A protein surface rich in charged and polar side chains poses a difficult problem for a binder. Such groups are well satisfied by water, so a partner that covers them must replace their hydrogen bonds while also finding nonpolar surface to bury. The site examined here, on a CRP-like cAMP-binding protein from Bacteroidota, was of this kind, and the candidate partner was a helical minibinder of 83 residues.

Target sequence: MENLKSYLSTISPISEETWTAVSQLFTFEQLNEKEFFIEENKYAEKIAFLEEGCVRAFFTNNEAKEYNKQFFVAPSLIGAYTSLLTKTPNLIPQQALTECKIWIADFNELEKMYELYHDLERLGRKIAEFYFLEKEKKELEMALQNATERYLKFRKQFPNLEQVIPQYHIASYLGISATQLSRLRKNLHTVNY

Starting binder sequence: GFTEDERYEVRYMAGFVADMIKALEAGDEAEFAELQELVRDSFNLTNAQIDKFIAYFKEEFEKNGVDPDIQERVLDFLRSLKQ

In the starting complex, the binder's first helix ran past the target's Lys34, Arg56 and Glu66, across Gln167 to His169, and on to Ala178 and Thr179. Its second helix faced the target's Ser182 and Arg183. All structures and binding changes described here were computed predictions, not measurements. A script chose the substitutions, and each variant was compared with the parent sequence, meaning the best design up to that point. Substituted residues always belong to the binder.

## Variant 1: positions 37 and 44

Changing Glu37 to Asp and Asn44 to Asp was expected to leave binding about the same, and the parent sequence was kept. Glu37, in the second helix, had only grazed the target's Lys186, and the shorter Asp made no lasting contact. Position 44, in a loop, stayed clear of the target in both forms. Elsewhere, the binder's Arg11 gained a hydrogen bond to the backbone of target Ala64, and its Asp5 no longer lay near the like charge of target Glu33, with no evident net benefit.

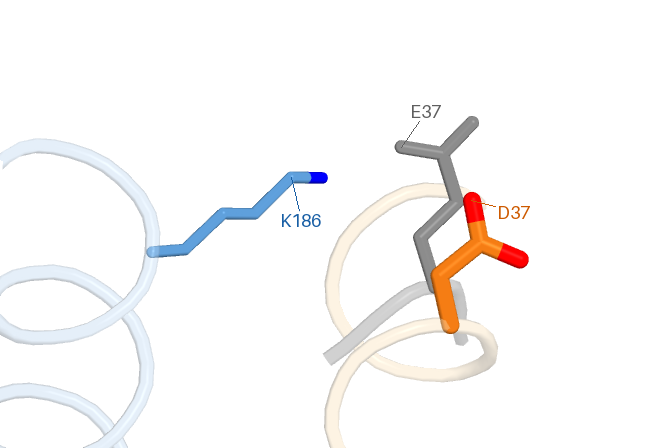
Glu37 to Asp beside target Lys186, with the old side chain gray, the new one orange and target residues blue, as in all the close-ups. These views use one predicted model apiece and draw its polar contacts as dashes; the text follows the consensus of the predictions, so the two can differ.

## Variant 2: positions 12 and 34

With Tyr12 to Thr and Glu34 to Asp, the design was expected to be a much weaker binder. Tyr12, in the first helix, had hydrogen-bonded to the target's Gln167 and rested against Gln167, Tyr168 and Ala178. Glu34, in the second, had formed a salt bridge with target Arg183. The variant could not be placed reliably on the target. Both new side chains were shorter and may have fallen short of their partners, but their effects could not be separated.

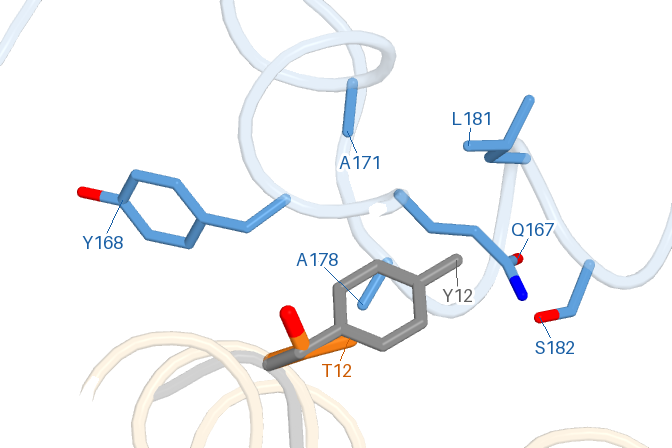
Tyr12 to Thr, laid onto the parent's pose, near target Gln167, Tyr168 and Ala178.

## Variant 3: position 8

Tyr8 to Lys, in the first helix, was expected neither to help nor to hurt appreciably, and was not adopted. The tyrosine had hydrogen-bonded to the target's Arg56 and Glu66 and lain against Tyr168 and His169. Lysine kept contact with Tyr168 and formed a salt bridge with Glu66, but brought its positive charge close to Arg56. The attraction plausibly offset the repulsion and the lost ring. Nearby, binder Glu9 settled against target Tyr168, while binder Glu4 left target Lys34.

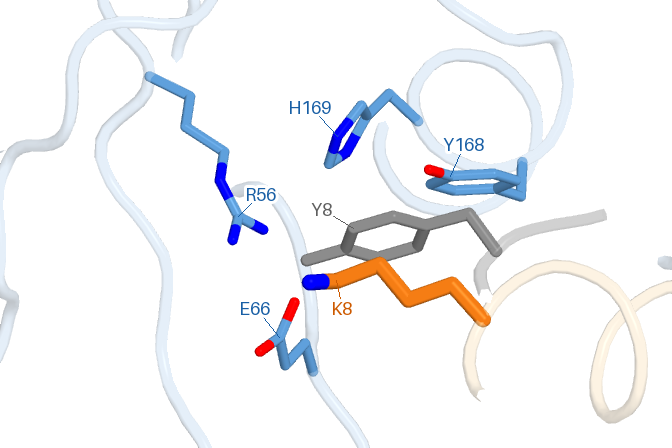
Tyr8 to Lys among target Arg56, Glu66, Tyr168 and His169.

## Variant 4: positions 11 and 31

The pairing of Arg11 to Ile with Glu31 to Lys was expected to hurt binding severely. In the parent sequence, Arg11 of the first helix leaned on the target's Tyr168, and Glu31 of the second was paired with Arg183. No dependable complex emerged for the variant. Reversing the charge opposite an arginine was a likely liability, although the short, branched isoleucine may also have failed to reach Tyr168.

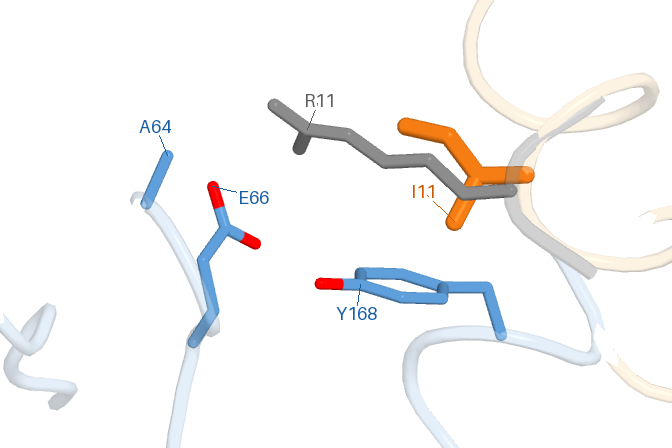
Arg11 to Ile near target Ala64, Glu66 and Tyr168.

## Variant 5: position 42

Ser42 to Arg, late in the second helix, gave what was expected to be a weaker binder. The serine had hydrogen-bonded to the target's Ser182, whereas the arginine variant had no well-defined position on the target. A long cationic side chain may have been too bulky here, or unwelcome beside a target helix already bearing Arg183 and Lys186.

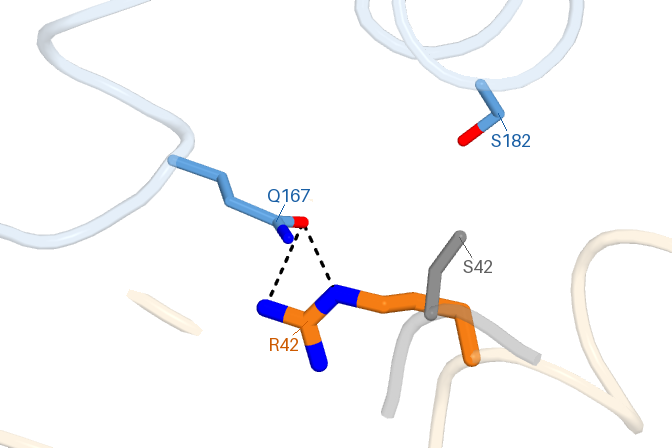
Ser42 to Arg beside target Gln167 and Ser182.

## Variant 6: positions 8 and 34

A far weaker binder was expected when Tyr8 to Met was combined with Glu34 to Tyr. Methionine could not reproduce the tyrosine's hydrogen bonds to target Arg56 and Glu66, and a neutral ring at position 34 could not form a salt bridge with Arg183. Polar anchors on both helices were thus removed together, and the binding geometry became too uncertain to assign new contacts.

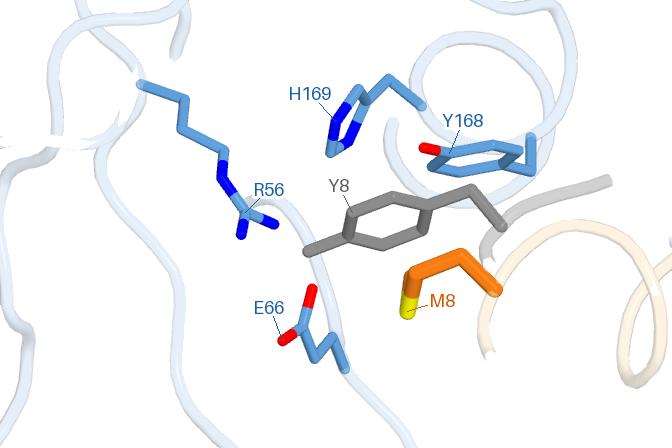
Tyr8 to Met among target Arg56, Glu66, Tyr168 and His169.

## Variant 7: positions 12 and 34

Tyr12 to Lys together with Glu34 to Asn was expected to hurt greatly. Lysine offered length but no flat ring to lay against the target's Gln167, Tyr168 and Ala178, and asparagine offered no charge to Arg183. Again the complex was poorly defined. Since the same positions had changed together in variant 2, it remained unclear which mattered more.

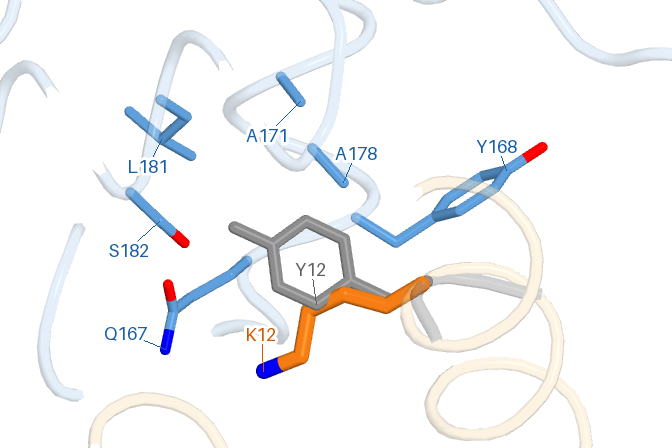
Lysine in place of Tyr12, overlaid on the parent's pose, with target Gln167, Tyr168 and Ala178.

## Variant 8: position 16

Phe16 to Ile, in the first helix, was expected to make a stronger binder, and this variant became the parent sequence. Phenylalanine had touched the target's Ala178, Thr179 and Ser182, while isoleucine touched only Ala178. The binder's Tyr12, however, traded its hydrogen bond to Gln167 for one to the backbone of Ala178 and came against Leu181, and binder Glu9 took over the bond to Gln167. Binder Asp5 lost its salt bridge with Lys34, and binder Leu35 its contact with Thr179.

The smaller side chain may have let its neighbors seat better. A substitution can therefore improve predicted binding even while the substituted residue touches less of the target.

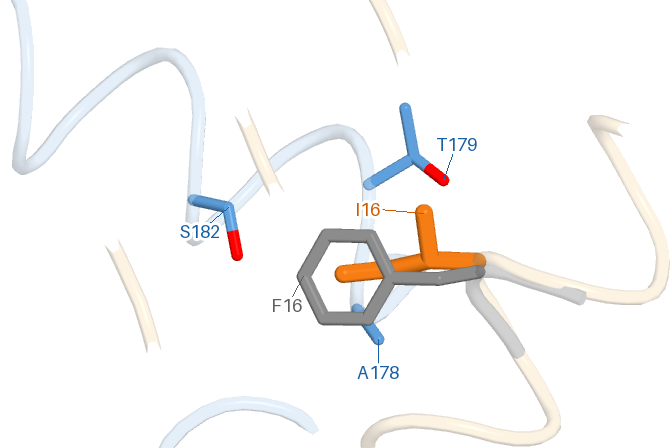
Phe16 to Ile against target Ala178, Thr179 and Ser182.

## Variant 9: positions 42 and 50

Ser42 to Ala and Ile50 to Val were together expected to help, and both were carried forward. Alanine gave up the hydrogen bond to target Ser182 but preserved a backbone hydrogen bond to Gln167. Position 50, in the third helix, had no persistent contact with the target before or after. The contacts did not explain the gain. Alanine's preference for helices or a change in the binder's own packing might have contributed, but neither substitution was tested alone.

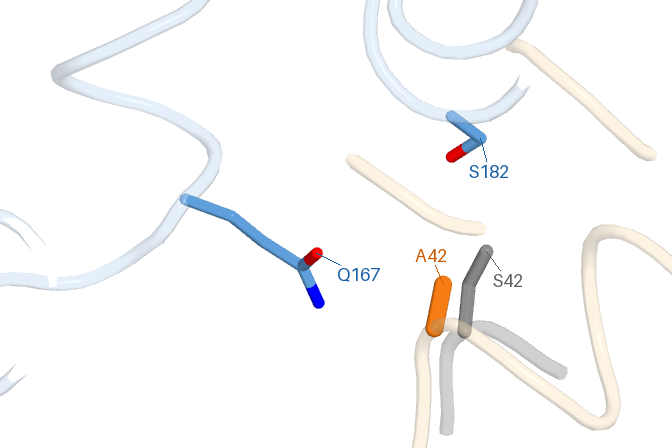
Ser42 to Ala beside target Gln167 and Ser182.

## Variant 10: positions 9 and 38

Substituting Glu9 to Leu and Leu38 to Thr was expected to yield a much weaker binder. Glu9, in the first helix, had supplied a hydrogen bond to the target's Gln167, which a leucine side chain cannot make. Leu38, in the second, had covered Ser182, Arg183 and Lys186, where threonine would offer less nonpolar surface. Either loss might explain why no trustworthy arrangement of the two proteins was found.

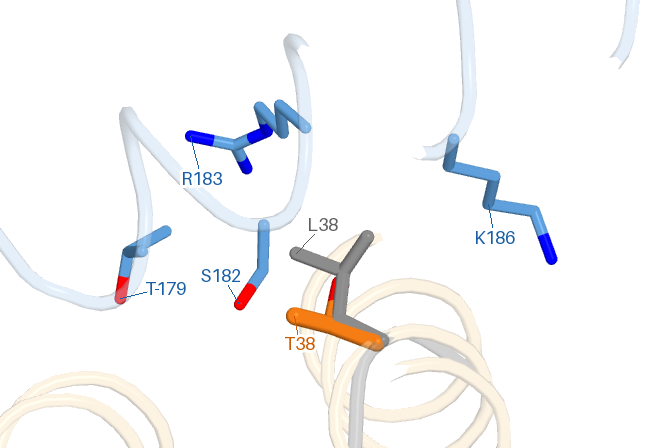
Leu38 to Thr, placed on the parent's pose, facing target Ser182, Arg183 and Lys186.

## Variant 11: positions 8 and 11

Tyr8 to Lys, this time with Arg11 to Phe, was expected to hurt badly. In the current parent sequence, both Tyr8 and Arg11 engaged the target's Glu66, the arginine through a salt bridge, and both lay against Tyr168. The variant's placement was unreliable. Lys8 alone had been tolerated, which cast suspicion on the loss of Arg11, although that earlier test had used a different parent.

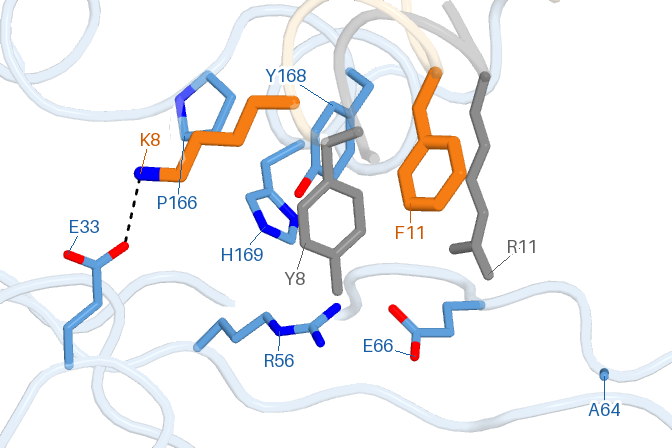
Tyr8 to Lys and Arg11 to Phe near target Arg56, Glu66 and Tyr168.

## Variant 12: position 8

On its own, Tyr8 to His was expected to produce a far weaker binder. Histidine still touched the target's Pro166 and Tyr168, but lost the contact with His169 and the hydrogen bonds to Arg56 and Glu66. The salt bridge from binder Arg11 to Glu66 also disappeared. Although polar, the smaller ring apparently could not reach as far as the tyrosine hydroxyl.

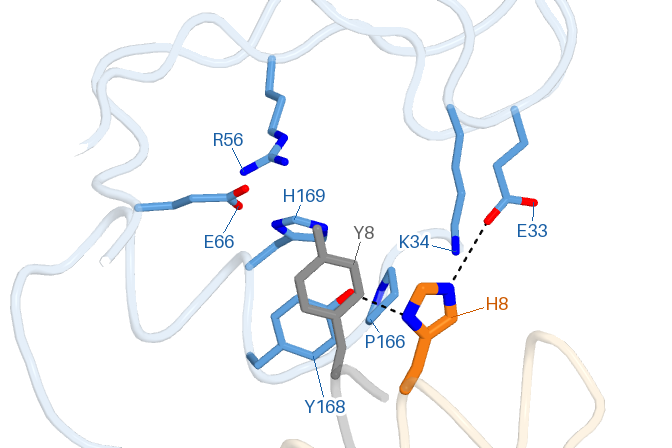
Tyr8 to His with target Arg56, Glu66, Pro166, Tyr168 and His169.

## Variant 13: position 8

Tyr8 to Met was expected to hurt, though less than histidine. The flexible, nonpolar chain stayed against target Pro166, Tyr168 and His169, which may have limited the damage. It made no hydrogen bonds to Arg56 or Glu66, however, and binder Arg11 again parted from Glu66.

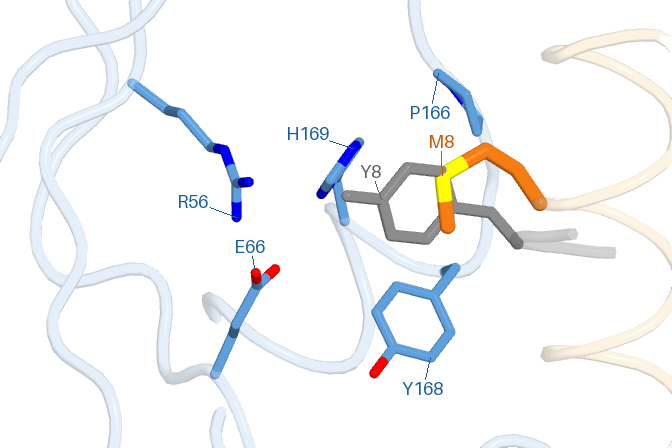
Tyr8 to Met with target Arg56, Glu66, Pro166, Tyr168 and His169.

## Variant 14: positions 7 and 34

The variant carrying Arg7 to Ile and Glu34 to Arg was expected to be a much weaker binder. Arg7, in the first helix, had no stable contact with the target, whereas Glu34 was paired with Arg183. No credible complex was obtained. Setting one arginine opposite another was the more obvious cause, and every variant that altered Glu34 had fared poorly, though always with a second substitution present.

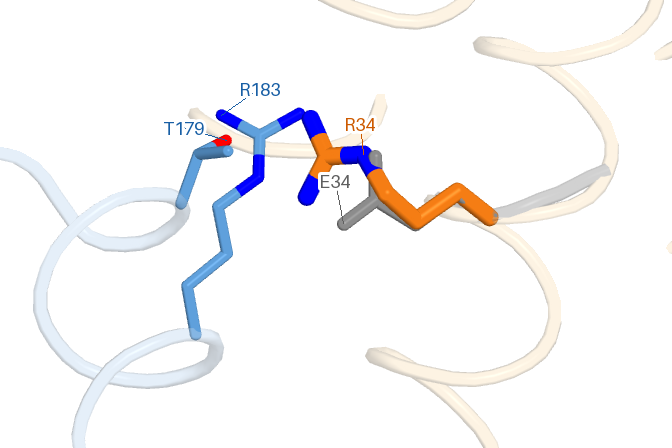
Glu34 to Arg, superimposed on the parent's pose, near target Thr179 and Arg183.

## Variant 15: position 8

A weaker binder was expected from Tyr8 to Phe, which removed only the hydroxyl group. The ring remained against target Pro166, Tyr168 and His169, yet the hydrogen bonds to Arg56 and Glu66 were gone, as was the salt bridge from binder Arg11. The hydroxyl thus appeared both to bind the target and to help organize a neighboring ion pair. Of the lone replacements here, only lysine had engaged Glu66, and only lysine had matched its parent.

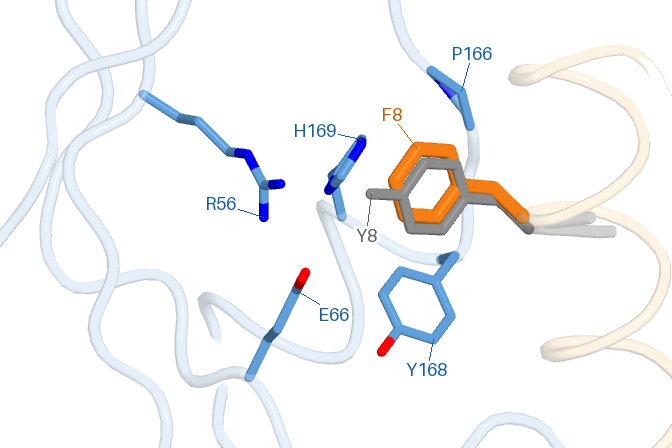
Tyr8 to Phe with target Arg56, Glu66, Pro166, Tyr168 and His169.

## Variant 16: positions 15 and 43

Gly15 to Leu with Phe43 to Tyr was expected to hurt considerably. Gly15, in the first helix, had just brushed the target's Ala178 and Thr179, and Phe43, in a loop, had only skimmed Gln167. These marginal contacts did not explain the result, and the variant's position on the target was uncertain. A branched, nonpolar leucine may have fitted poorly, or the added hydroxyl may have disturbed the loop.

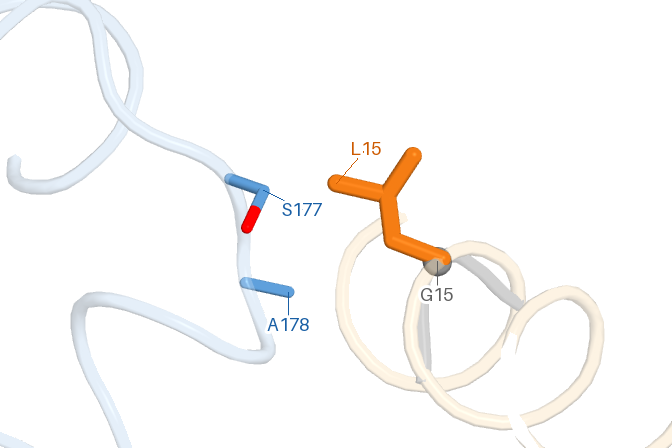
Gly15 to Leu, set onto the parent's pose, beside target Ser177 and Ala178.

## Variant 17: positions 4 and 15

With Glu4 to Tyr and Gly15 to Glu, both in the first helix, the design was expected to be a stronger binder, and it replaced the parent sequence. Tyr4 kept the glutamate's contact with target Lys34 and added a hydrogen bond to Gln95. Glu15 formed a salt bridge with Lys65, lay against Ala178 and hydrogen-bonded to its backbone. Binder Ile16 also gained contact with Thr179. Position 15 evidently had room for a side chain with suitable polar chemistry, but both substitutions added interactions, so neither could claim the gain alone.

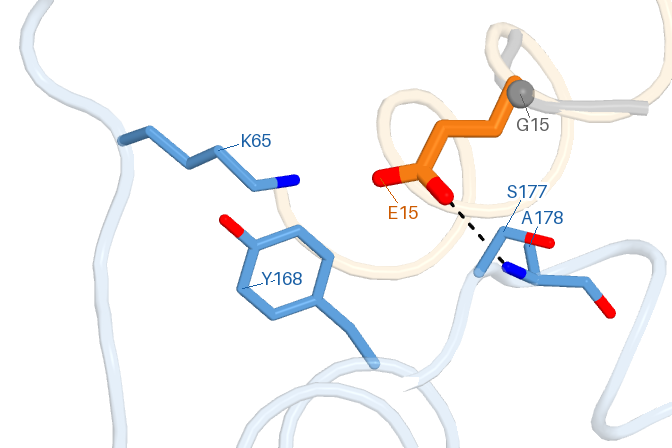
Gly15 to Glu among target Lys65, Tyr168, Ser177 and Ala178.

## The resulting design

Variant 17 was the best design overall. It carried Glu4 to Tyr, Gly15 to Glu, Phe16 to Ile, Ser42 to Ala and Ile50 to Val. It was expected to be a far stronger binder than the starting sequence, and its interface was predicted with confidence.

Final binder sequence: GFTYDERYEVRYMAEIVADMIKALEAGDEAEFAELQELVRDAFNLTNAQVDKFIAYFKEEFEKNGVDPDIQERVLDFLRSLKQ

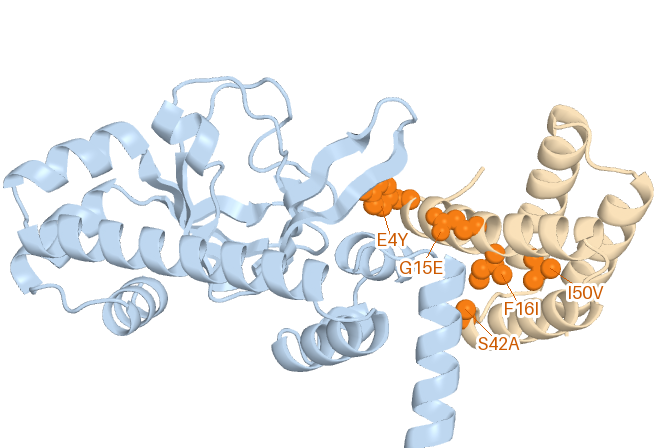
The final complex, with the target pale blue, the binder pale orange and the side chains that differ from the start as orange spheres.

The predictions favored a first helix that combined packing with well-placed polar groups. The clearest case was Tyr8, whose ring lay against the target's Pro166, Tyr168 and His169 while its hydroxyl reached Arg56 and Glu66. At position 16, the compact isoleucine was preferred to phenylalanine. Evidence from paired substitutions also supported Arg11 opposite Glu66, Glu9 beside Gln167, Tyr12 between Gln167 and Leu181, Glu15 opposite Lys65, and Tyr4 near Lys34 and Gln95.

On the second helix, the favored designs offered acidic side chains to the target's basic ones, with Glu31 and Glu34 meeting Arg183 and Asp41 meeting Lys186. They kept the nonpolar Leu38 against that same target helix and a small residue at position 42. The predictions argued against histidine or a purely nonpolar side chain at position 8 and against arginine at position 42. With the caution that paired substitutions require, they also argued against giving up the ring of Tyr12, the charge of Arg11 or the bulk of Leu38, and against shortening, neutralizing or reversing the acids that faced Arg183.